# Fitting a minibinder to the strands and helix of a Mop domain

A protein surface that mixes greasy side chains with exposed backbone poses an awkward chemical problem. A binder gains by shielding the greasy parts from water, but pays for any polar group it buries without a hydrogen-bond partner. This site, on a Mop domain-containing protein from a Gemmatimonadota bacterium, spread that problem across strands, loops and a helix.

The target sequence: MTPENLFRVDLPAGDGVKTVRVGSIALVVMTDRTGPAVVAVPPTDIFVSREPLPSSARNVFKGRVTGMAIEHRGAGVHVRADMGGVELVAAVTAEAAQDLALNPGGAVVFSFKATAVQVF

The starting minibinder, 77 residues long: SIKELYEEVIRLFRKQFSKEQAGILKKALEKVLKKYSPSLKKVHLRVLLNILKRHPKIKADKALRIIENGDFGVSIN

The two are predicted to dock like this:
Amino acid sequence: MTPENLFRVDLPAGDGVKTVRVGSIALVVMTDRTGPAVVAVPPTDIFVSREPLPSSARNVFKGRVTGMAIEHRGAGVHVRADMGGVELVAAVTAEAAQDLALNPGGAVVFSFKATAVQVF
Amino acid sequence: SIKELYEEVIRLFRKQFSKEQAGILKKALEKVLKKYSPSLKKVHLRVLLNILKRHPKIKADKALRIIENGDFGVSIN
């Protein structure tokens, strides 16, 4: 399995909740680190919906599905979406993908907490 | 339903491809679906149906690869 949602960033000074640019989007990250780093968002930590929903998630991106892939052993579905020119991948159950009627080209919202963003 | 989605996909195979190509695609689809839960069968069929409707000129070899890999974003965006 190849790591997904990895971005090279330059973390701003300060502690706690920070915003860092990844292409055309602003990623909200909780970290005390400053300077060059790699940030990662685990696909399983991304909440998928058709519309924005009220939540504690600080990262909320609207986009369109660019691809879907069924996991090798049928455990779930990886959903790829374009978020303003930046691609993100979420992992959802088959039941969720079906219930949300996810299709390539369809509108989607990815949401995740600032604390879900890992810093390396 | 799975049956309705399957029948519509087969109808599009026969409409968009040669008799020989449609047969190959049908066999590949049936082989892949045997492995899937009912929910995954529905996802695979629904997404495949969407792709076939949006891309009526898709080449048979690309359609086959999509079916076998379950990867619905490769080279057709």
């Amino acid at each position: 399995m190849t790591p997904e949602n990895l971005f090279r960033v330059d973390l701003p000074a300060g502690d706690g909740v920070k915003t860092v640019r990844v292409g055309s989007i602003a990623l909200v990250v909780m970290t005390d680190r400053t300077g060059p780093a790699v940030v990662a968002v685990p696909p399983t930590d991304i909440f998928v919906s058709r519309e924005p929903l009220p939540s504690s998630a600080r990262n909320v991106f609207k986009g369109r599905v660019t691809g879907m892939a069924i996991e090798h052993r049928g455990a779930g579905v990886h959903v790829r979406a374009d978020m303003g020119g930046v691609e993100l991948v979420a992992a959802v159950t088959a039941e969720a993908a079906q219930d949300l009627a996810l299709n390539p080209g369809g509108a989607v919202v990815f949401s995740f907490k600032a604390t879900a963003v890992q810093v390396f | 339903s799975i049956k309705e989605l399957y029948e519509e996909v087969i109808r599009l195979f026969r409409k968009q491809f040669s008799k020989e190509q449609a047969g190959i695609l049908k066999k590949a689809l049936e082989k892949v679906l045997k492995k899937y839960s009912p929910s995954l069968k529905k996802v695979h069929l629904r997404v495949l149906l969407n792709i076939l409707k949006r891309h009526p000129k898709i080449k048979a070899d690309k359609a086959l690869r999509i079916i076998e890999n379950g990867d619905f974003g490769v080279s057709i965006n």

All structures and changes in binding described here came from computation, not measurement. Each mutant was made from the best design so far, called the template, and compared with it.

## 1. G73->P

G73, in the binder's strand, only grazed target T66, G67 and M68. Proline was predicted to boost binding greatly, and this mutant became the template. P73 lightly touched target T66, G67 and P104, while binder V74 gained contact with target P104 and binder F72 lost its packing against target M68. With so little direct contact, proline may have helped by holding a flexible segment in shape.

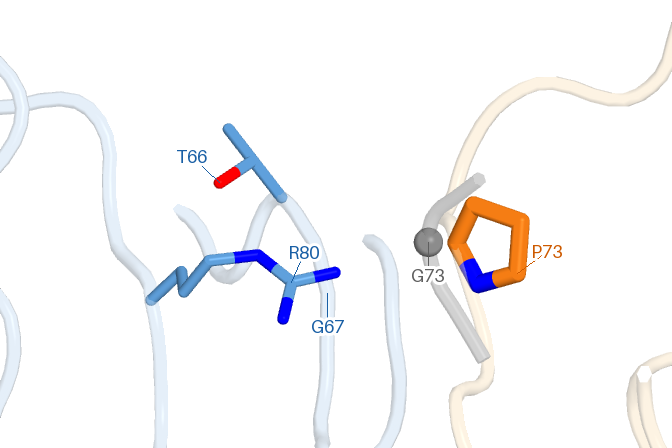
G73->P beside target T66, G67 and R80, with the old side chain in gray, the new one in orange and target residues in blue. These views use one predicted model apiece and draw its polar contacts as dashes; the text counts only contacts that most of the models share.

## 2. N50->Y + F72->Y

Binder N50 rested against target N103. Binder F72 lay against target I70 and shared a backbone hydrogen bond with target M68. The mutant ranked far worse and was dropped. Y72 kept those contacts and Y50 added a hydrogen bond to the backbone of target P104, but contacts along the target helix shifted, with binder K42 losing target Q98. Either tyrosine could have disturbed the fit.

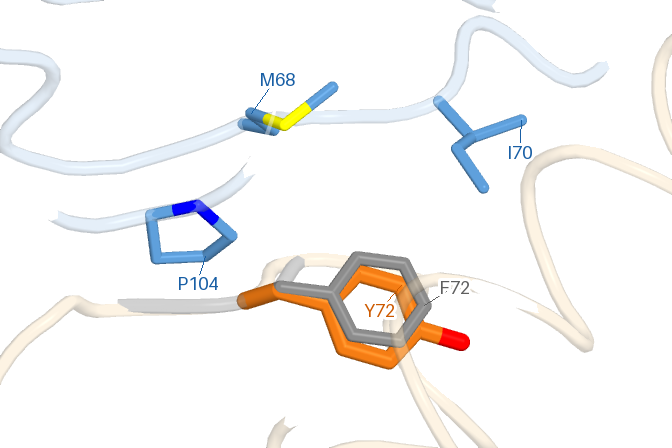
F72->Y with target M68, I70 and P104.

## 3. R46->Y

R46, on the binder's third helix, hydrogen-bonded to target Q98 and N103 and to the target backbone at A97 and L102. It also touched target A101. Predicted binding was reduced, so arginine stayed. Tyrosine preserved the backbone bonds but lost those to Q98 and N103, probably because a hydroxyl cannot serve as many partners as arginine's branched tip.

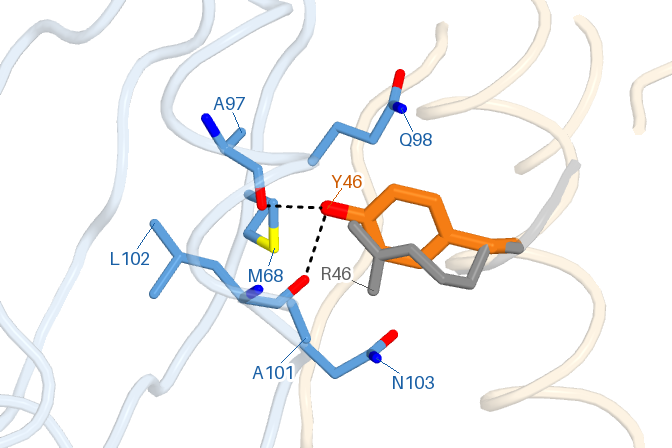
R46->Y among target A97, Q98, A101, L102 and N103.

## 4. L40->Q

Binder L40 made nonpolar contact with target I70, G74 and A94. Glutamine ranked better and was carried forward. It still lay against I70 and A94, now touched target A75, and hydrogen-bonded to the target backbone at E71 and G76. Its amide apparently satisfied polar groups that leucine could only cover.

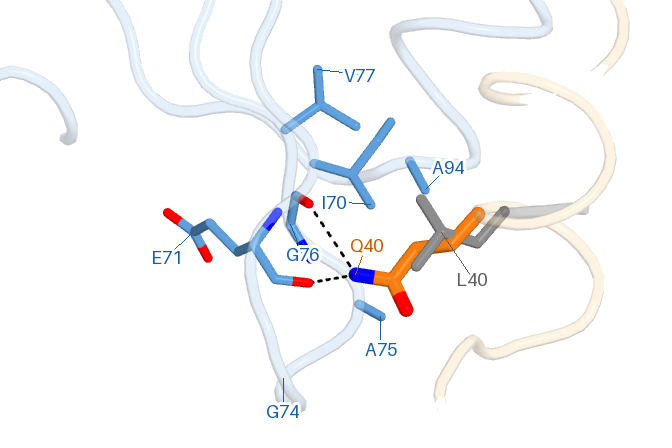
L40->Q with target I70, E71, G74, A75, G76 and A94.

## 5. R46->Q

In the new template, binder R46 retained its hydrogen bonds to target A97, Q98, L102 and N103. This substitution was predicted to diminish binding and was not kept. Q46 managed only a faint contact with N103. Glutamine can donate hydrogen bonds too, but it was probably too short to span these partners.

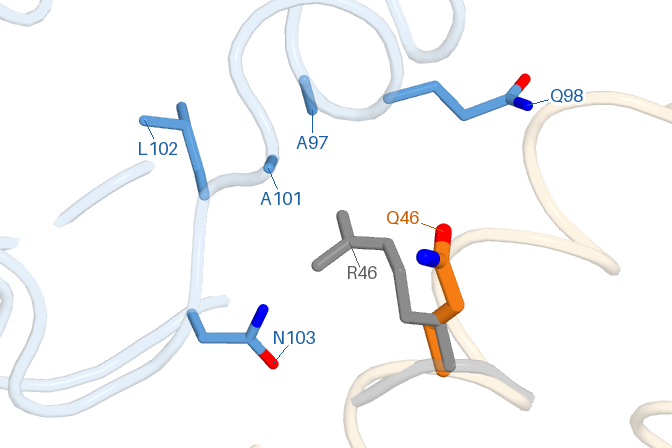
R46->Q with target A97, Q98, A101, L102 and N103.

## 6. G70->W

G70, in the loop before the binder's strand, formed a backbone hydrogen bond with target I70. Predicted binding fell sharply, and the template stood. The mutant could not be placed reliably on the target, leaving its contacts unknown. Glycine allows bends and close approaches that are difficult for other residues, and tryptophan may have prevented either.

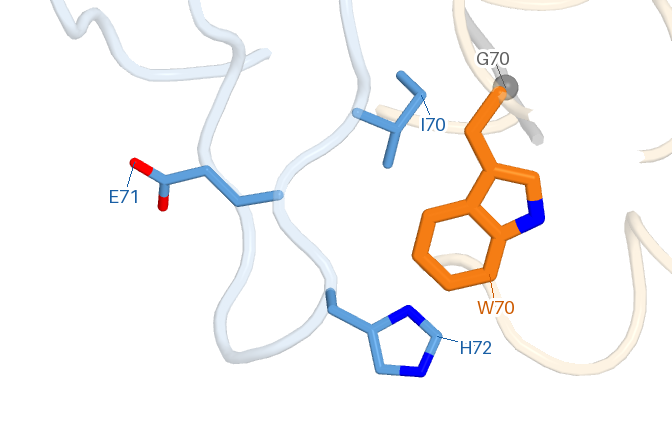
G70->W near target I70, E71 and H72.

## 7. V43->Q + F72->I

Binder V43 nestled among target I70, V77, A94, A97 and Q98, while binder F72 touched target I70 and paired with the backbone of target M68. The combination ranked far worse and was discarded. No trustworthy bound arrangement emerged. Burying an amide in a largely nonpolar pocket could have been costly, as could losing the aromatic ring.

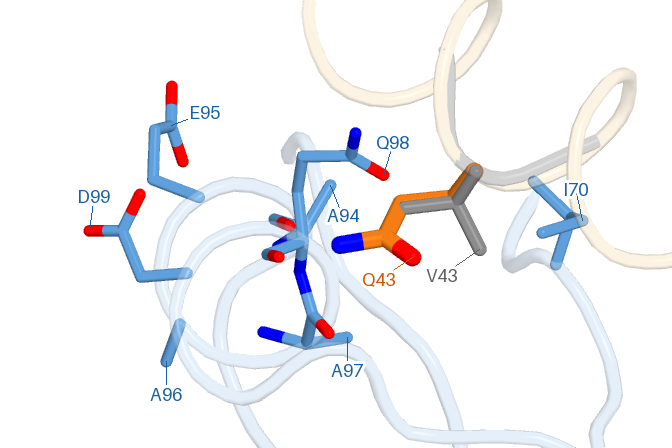
V43->Q, laid onto the template's pose, with target I70, A94, A97 and Q98.

## 8. Y36->F + P73->V

Binder Y36 leaned on target I70, and binder P73 skimmed target T66, G67 and P104. Predicted binding was greatly reduced, and neither substitution was kept. F36 added contact with target H72, V73 remained peripheral, and binder D71 lost contact with target A69. These modest shifts hardly explained the drop. Losing proline's rigidity was a plausible cause, but the missing tyrosine hydroxyl could also have mattered.

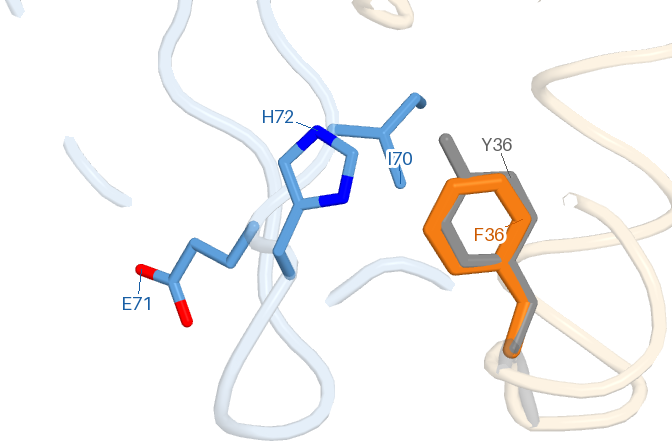
Y36->F beside target I70, E71 and H72.

## 9. F72->N

Binder F72 combined a backbone bond to target M68 with packing against target I70. Asparagine was predicted to diminish binding greatly, so phenylalanine remained. The backbone bond survived, but the I70 contact disappeared. Pairing the strands seemed insufficient without a nonpolar side chain to cover the neighboring surface.

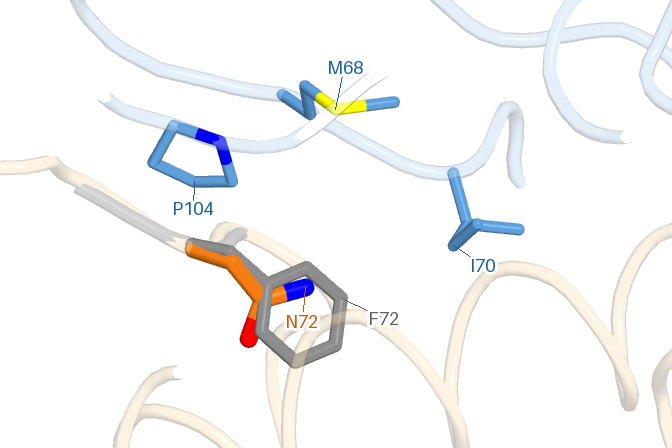
F72->N with target M68, I70 and P104.

## 10. S39->A + V74->A

Binder S39 touched target A94 and E95, hydrogen-bonding to the latter. Binder V74 touched target T66 and P104 and paired with the T66 backbone. Predicted binding improved, and both alanines entered the template. The contacts persisted apart from serine's hydrogen bond, so they did not explain the gain. Alanine's preference for helices may have helped at position 39, though neither substitution was tested alone.

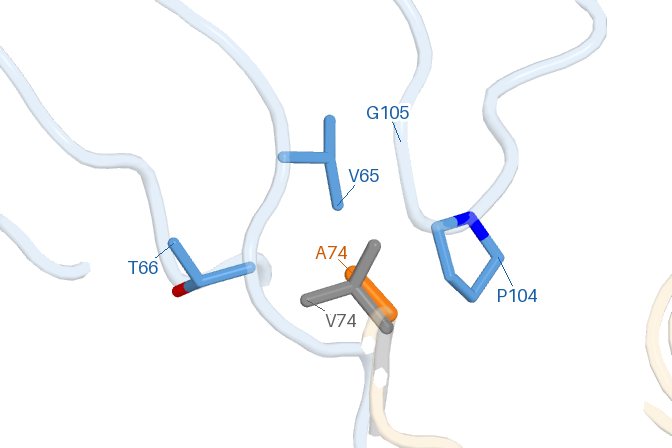
V74->A with target V65, T66, P104 and G105.

## 11. V43->H

Binder V43 bridged target I70 and V77 on the strands and A94, A97 and Q98 on the target helix. Histidine ranked far worse and was rejected. It touched target M68, I70 and V77 but lost the helix, and binder V47 parted from M68. The larger, more polar ring probably fitted poorly in a space suited to valine.

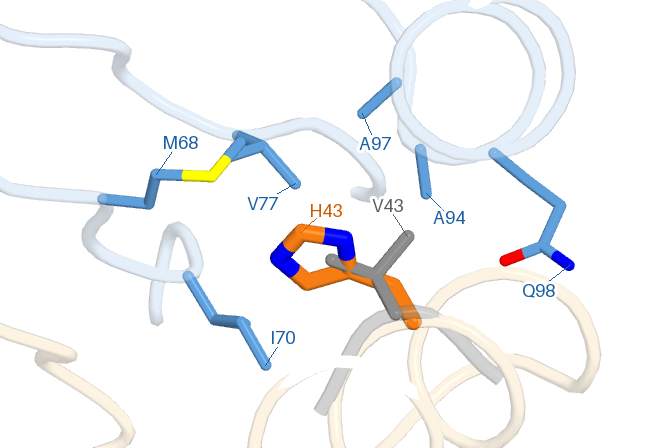
V43->H among target M68, I70, V77, A94, A97 and Q98.

## 12. A39->E + A74->V

Binder A39 sat against target A94 and E95, and binder A74 against target T66 and P104. Together the substitutions were predicted to diminish binding, and the alanines stayed. Both new residues kept the same partners, although binder V43 lost target A97. Repulsion between E39 and target E95 was possible, but could not be separated from the effect of restoring valine.

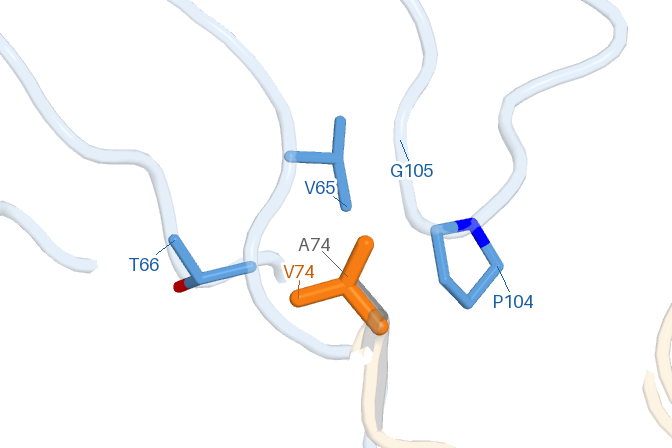
A74->V with target V65, T66, P104 and G105.

## 13. G70->Y

Binder G70 met target I70 through a backbone hydrogen bond. With tyrosine, predicted binding was much reduced, so glycine was retained. Y70 kept the bond and reached target H72, while binder D71 lost target A69. As with tryptophan, a bulky residue may have strained the turn into the strand.

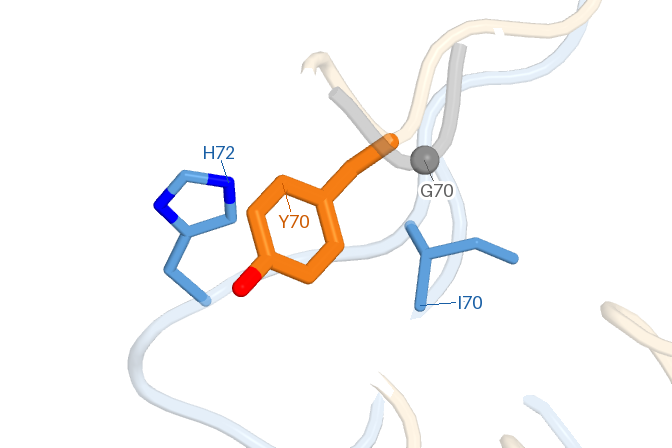
G70->Y beside target I70 and H72.

## 14. K41->Q + V47->A

Binder K41 had no consistent partner on the target, whereas binder V47 touched target M68 and P104. This mutant ranked worse and was set aside. Q41 remained out of contact, and A47 lost M68. Binder V43 also lost target A97, and binder R46 lost its hydrogen bonds to target A97 and Q98. That pattern cast suspicion on position 47 without isolating it.

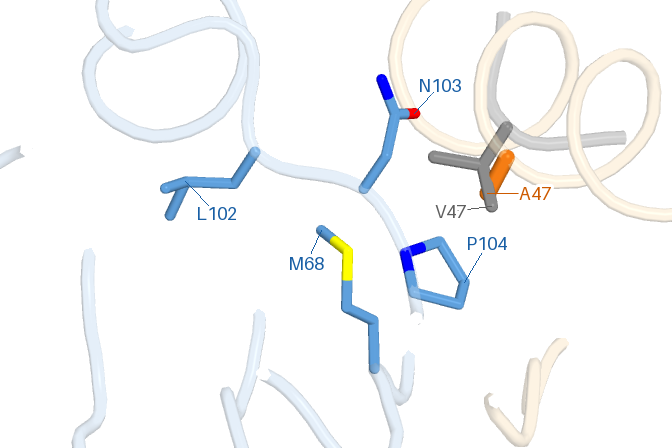
V47->A with target M68, L102, N103 and P104.

## 15. R54->N + N69->K

Binder R54 hydrogen-bonded to the backbone of target P104, and the backbone of binder N69 bonded to target H72. Predicted binding was essentially unchanged, and the template was kept. N54 no longer reached the target, and K69 merely brushed H72. The lost bonds may have been worth little, unless the substitutions offset each other.

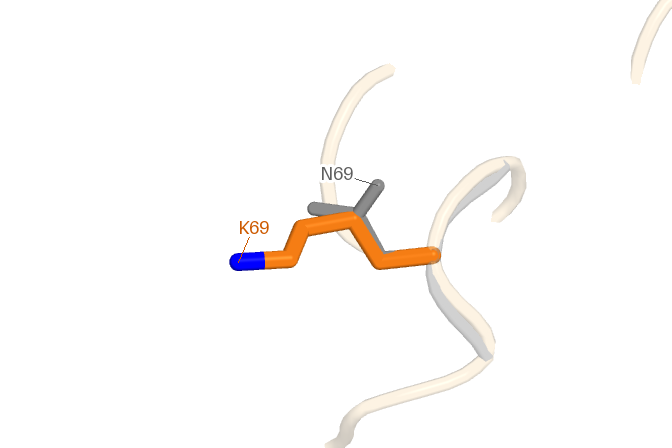
N69->K, with no target residue close enough to be drawn.

## 16. K19->P

K19, in the binder's second helix, made no lasting contact with the target. The mutant ranked about the same and was not adopted. P19 likewise stayed clear of the interface, which probably explained the result. Proline often disrupts helices, however, so an unchanged binding prediction did not establish that the fold was equally stable.

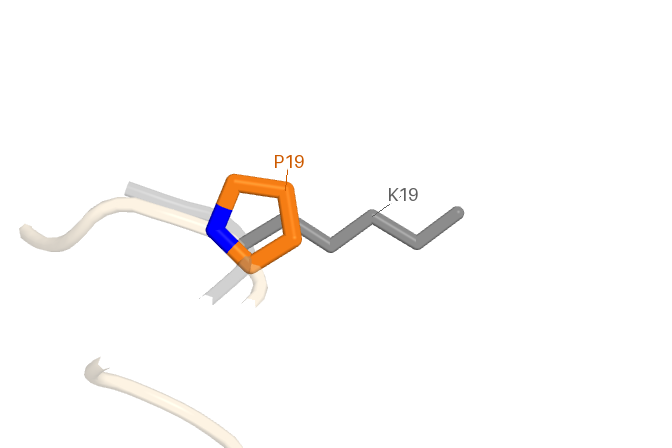
K19->P, with no target residue near enough to appear.

## 17. V47->A

Binder V47, which lay against target M68 and P104, was now changed alone. Predicted binding was reduced, and valine stayed. Again A47 lost M68, binder V43 lost target A97, and binder R46 lost its bonds to target A97 and Q98. This substitution was therefore enough to cause the contact losses seen in mutant 14, suggesting that valine helped seat its neighbors.

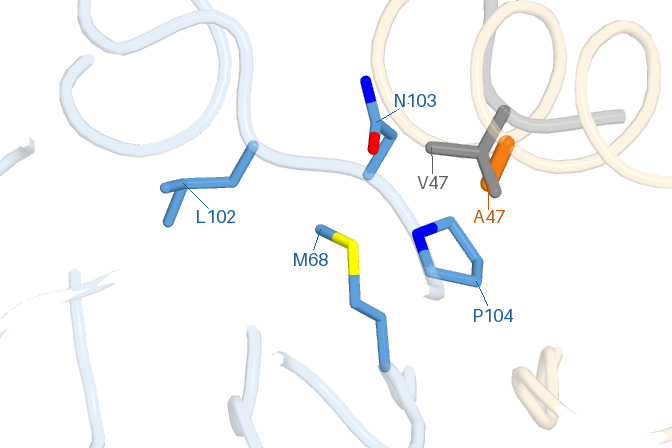
V47->A beside target M68, L102, N103 and P104.

## 18. N50->T

Binder N50 made only glancing contact with target N103. Threonine left predicted binding about the same, and the template was retained. T50 settled more closely against N103, but that contact apparently added little.

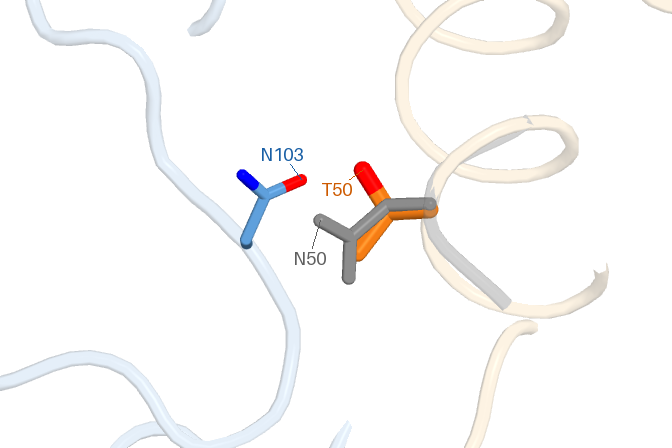
N50->T beside target N103.

## What this target wants from a binder

The best design was mutant 10, carrying S39->A + L40->Q + G73->P + V74->A. It ranked far better than the start, and its interface was predicted with confidence.

Its sequence: SIKELYEEVIRLFRKQFSKEQAGILKKALEKVLKKYSPAQKKVHLRVLLNILKRHPKIKADKALRIIENGDFPASIN

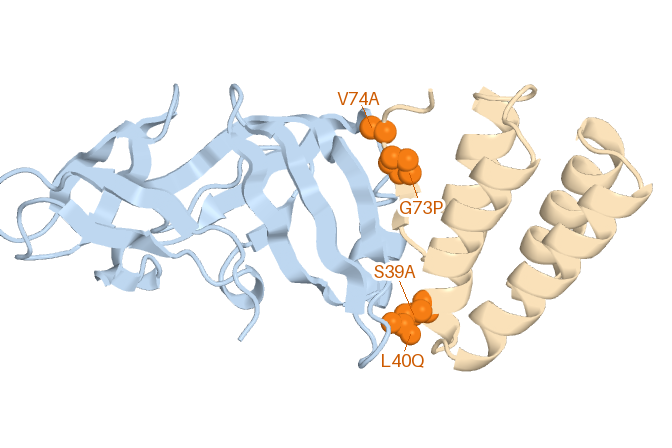
The final complex, with the target in pale blue, the binder in pale orange and side chains that differ from the start as orange spheres.

The predictions favored a binder that combined a closely fitted helix with a paired strand. On the helix, compact nonpolar V43 sat between the target's strands and helix, while V47 covered target M68 and P104. Long polar side chains handled the exposed target backbone, with Q40 bonding to E71, G74 and G76, and R46 to A97 and L102 as well as the Q98 and N103 side chains.

In and around the binder's strand, positions 70, 72 and 74 paired with the backbone of target I70, M68 and T66. The preferred residues were glycine at 70, phenylalanine at 72 and proline at 73. Alanines at 39 and 74 were favored as a pair.

The predictions argued against bulky aromatics at binder position 70, asparagine at 72, histidine at 43, trimming V47 to alanine, and exchanging R46 for a side chain with less hydrogen-bonding reach.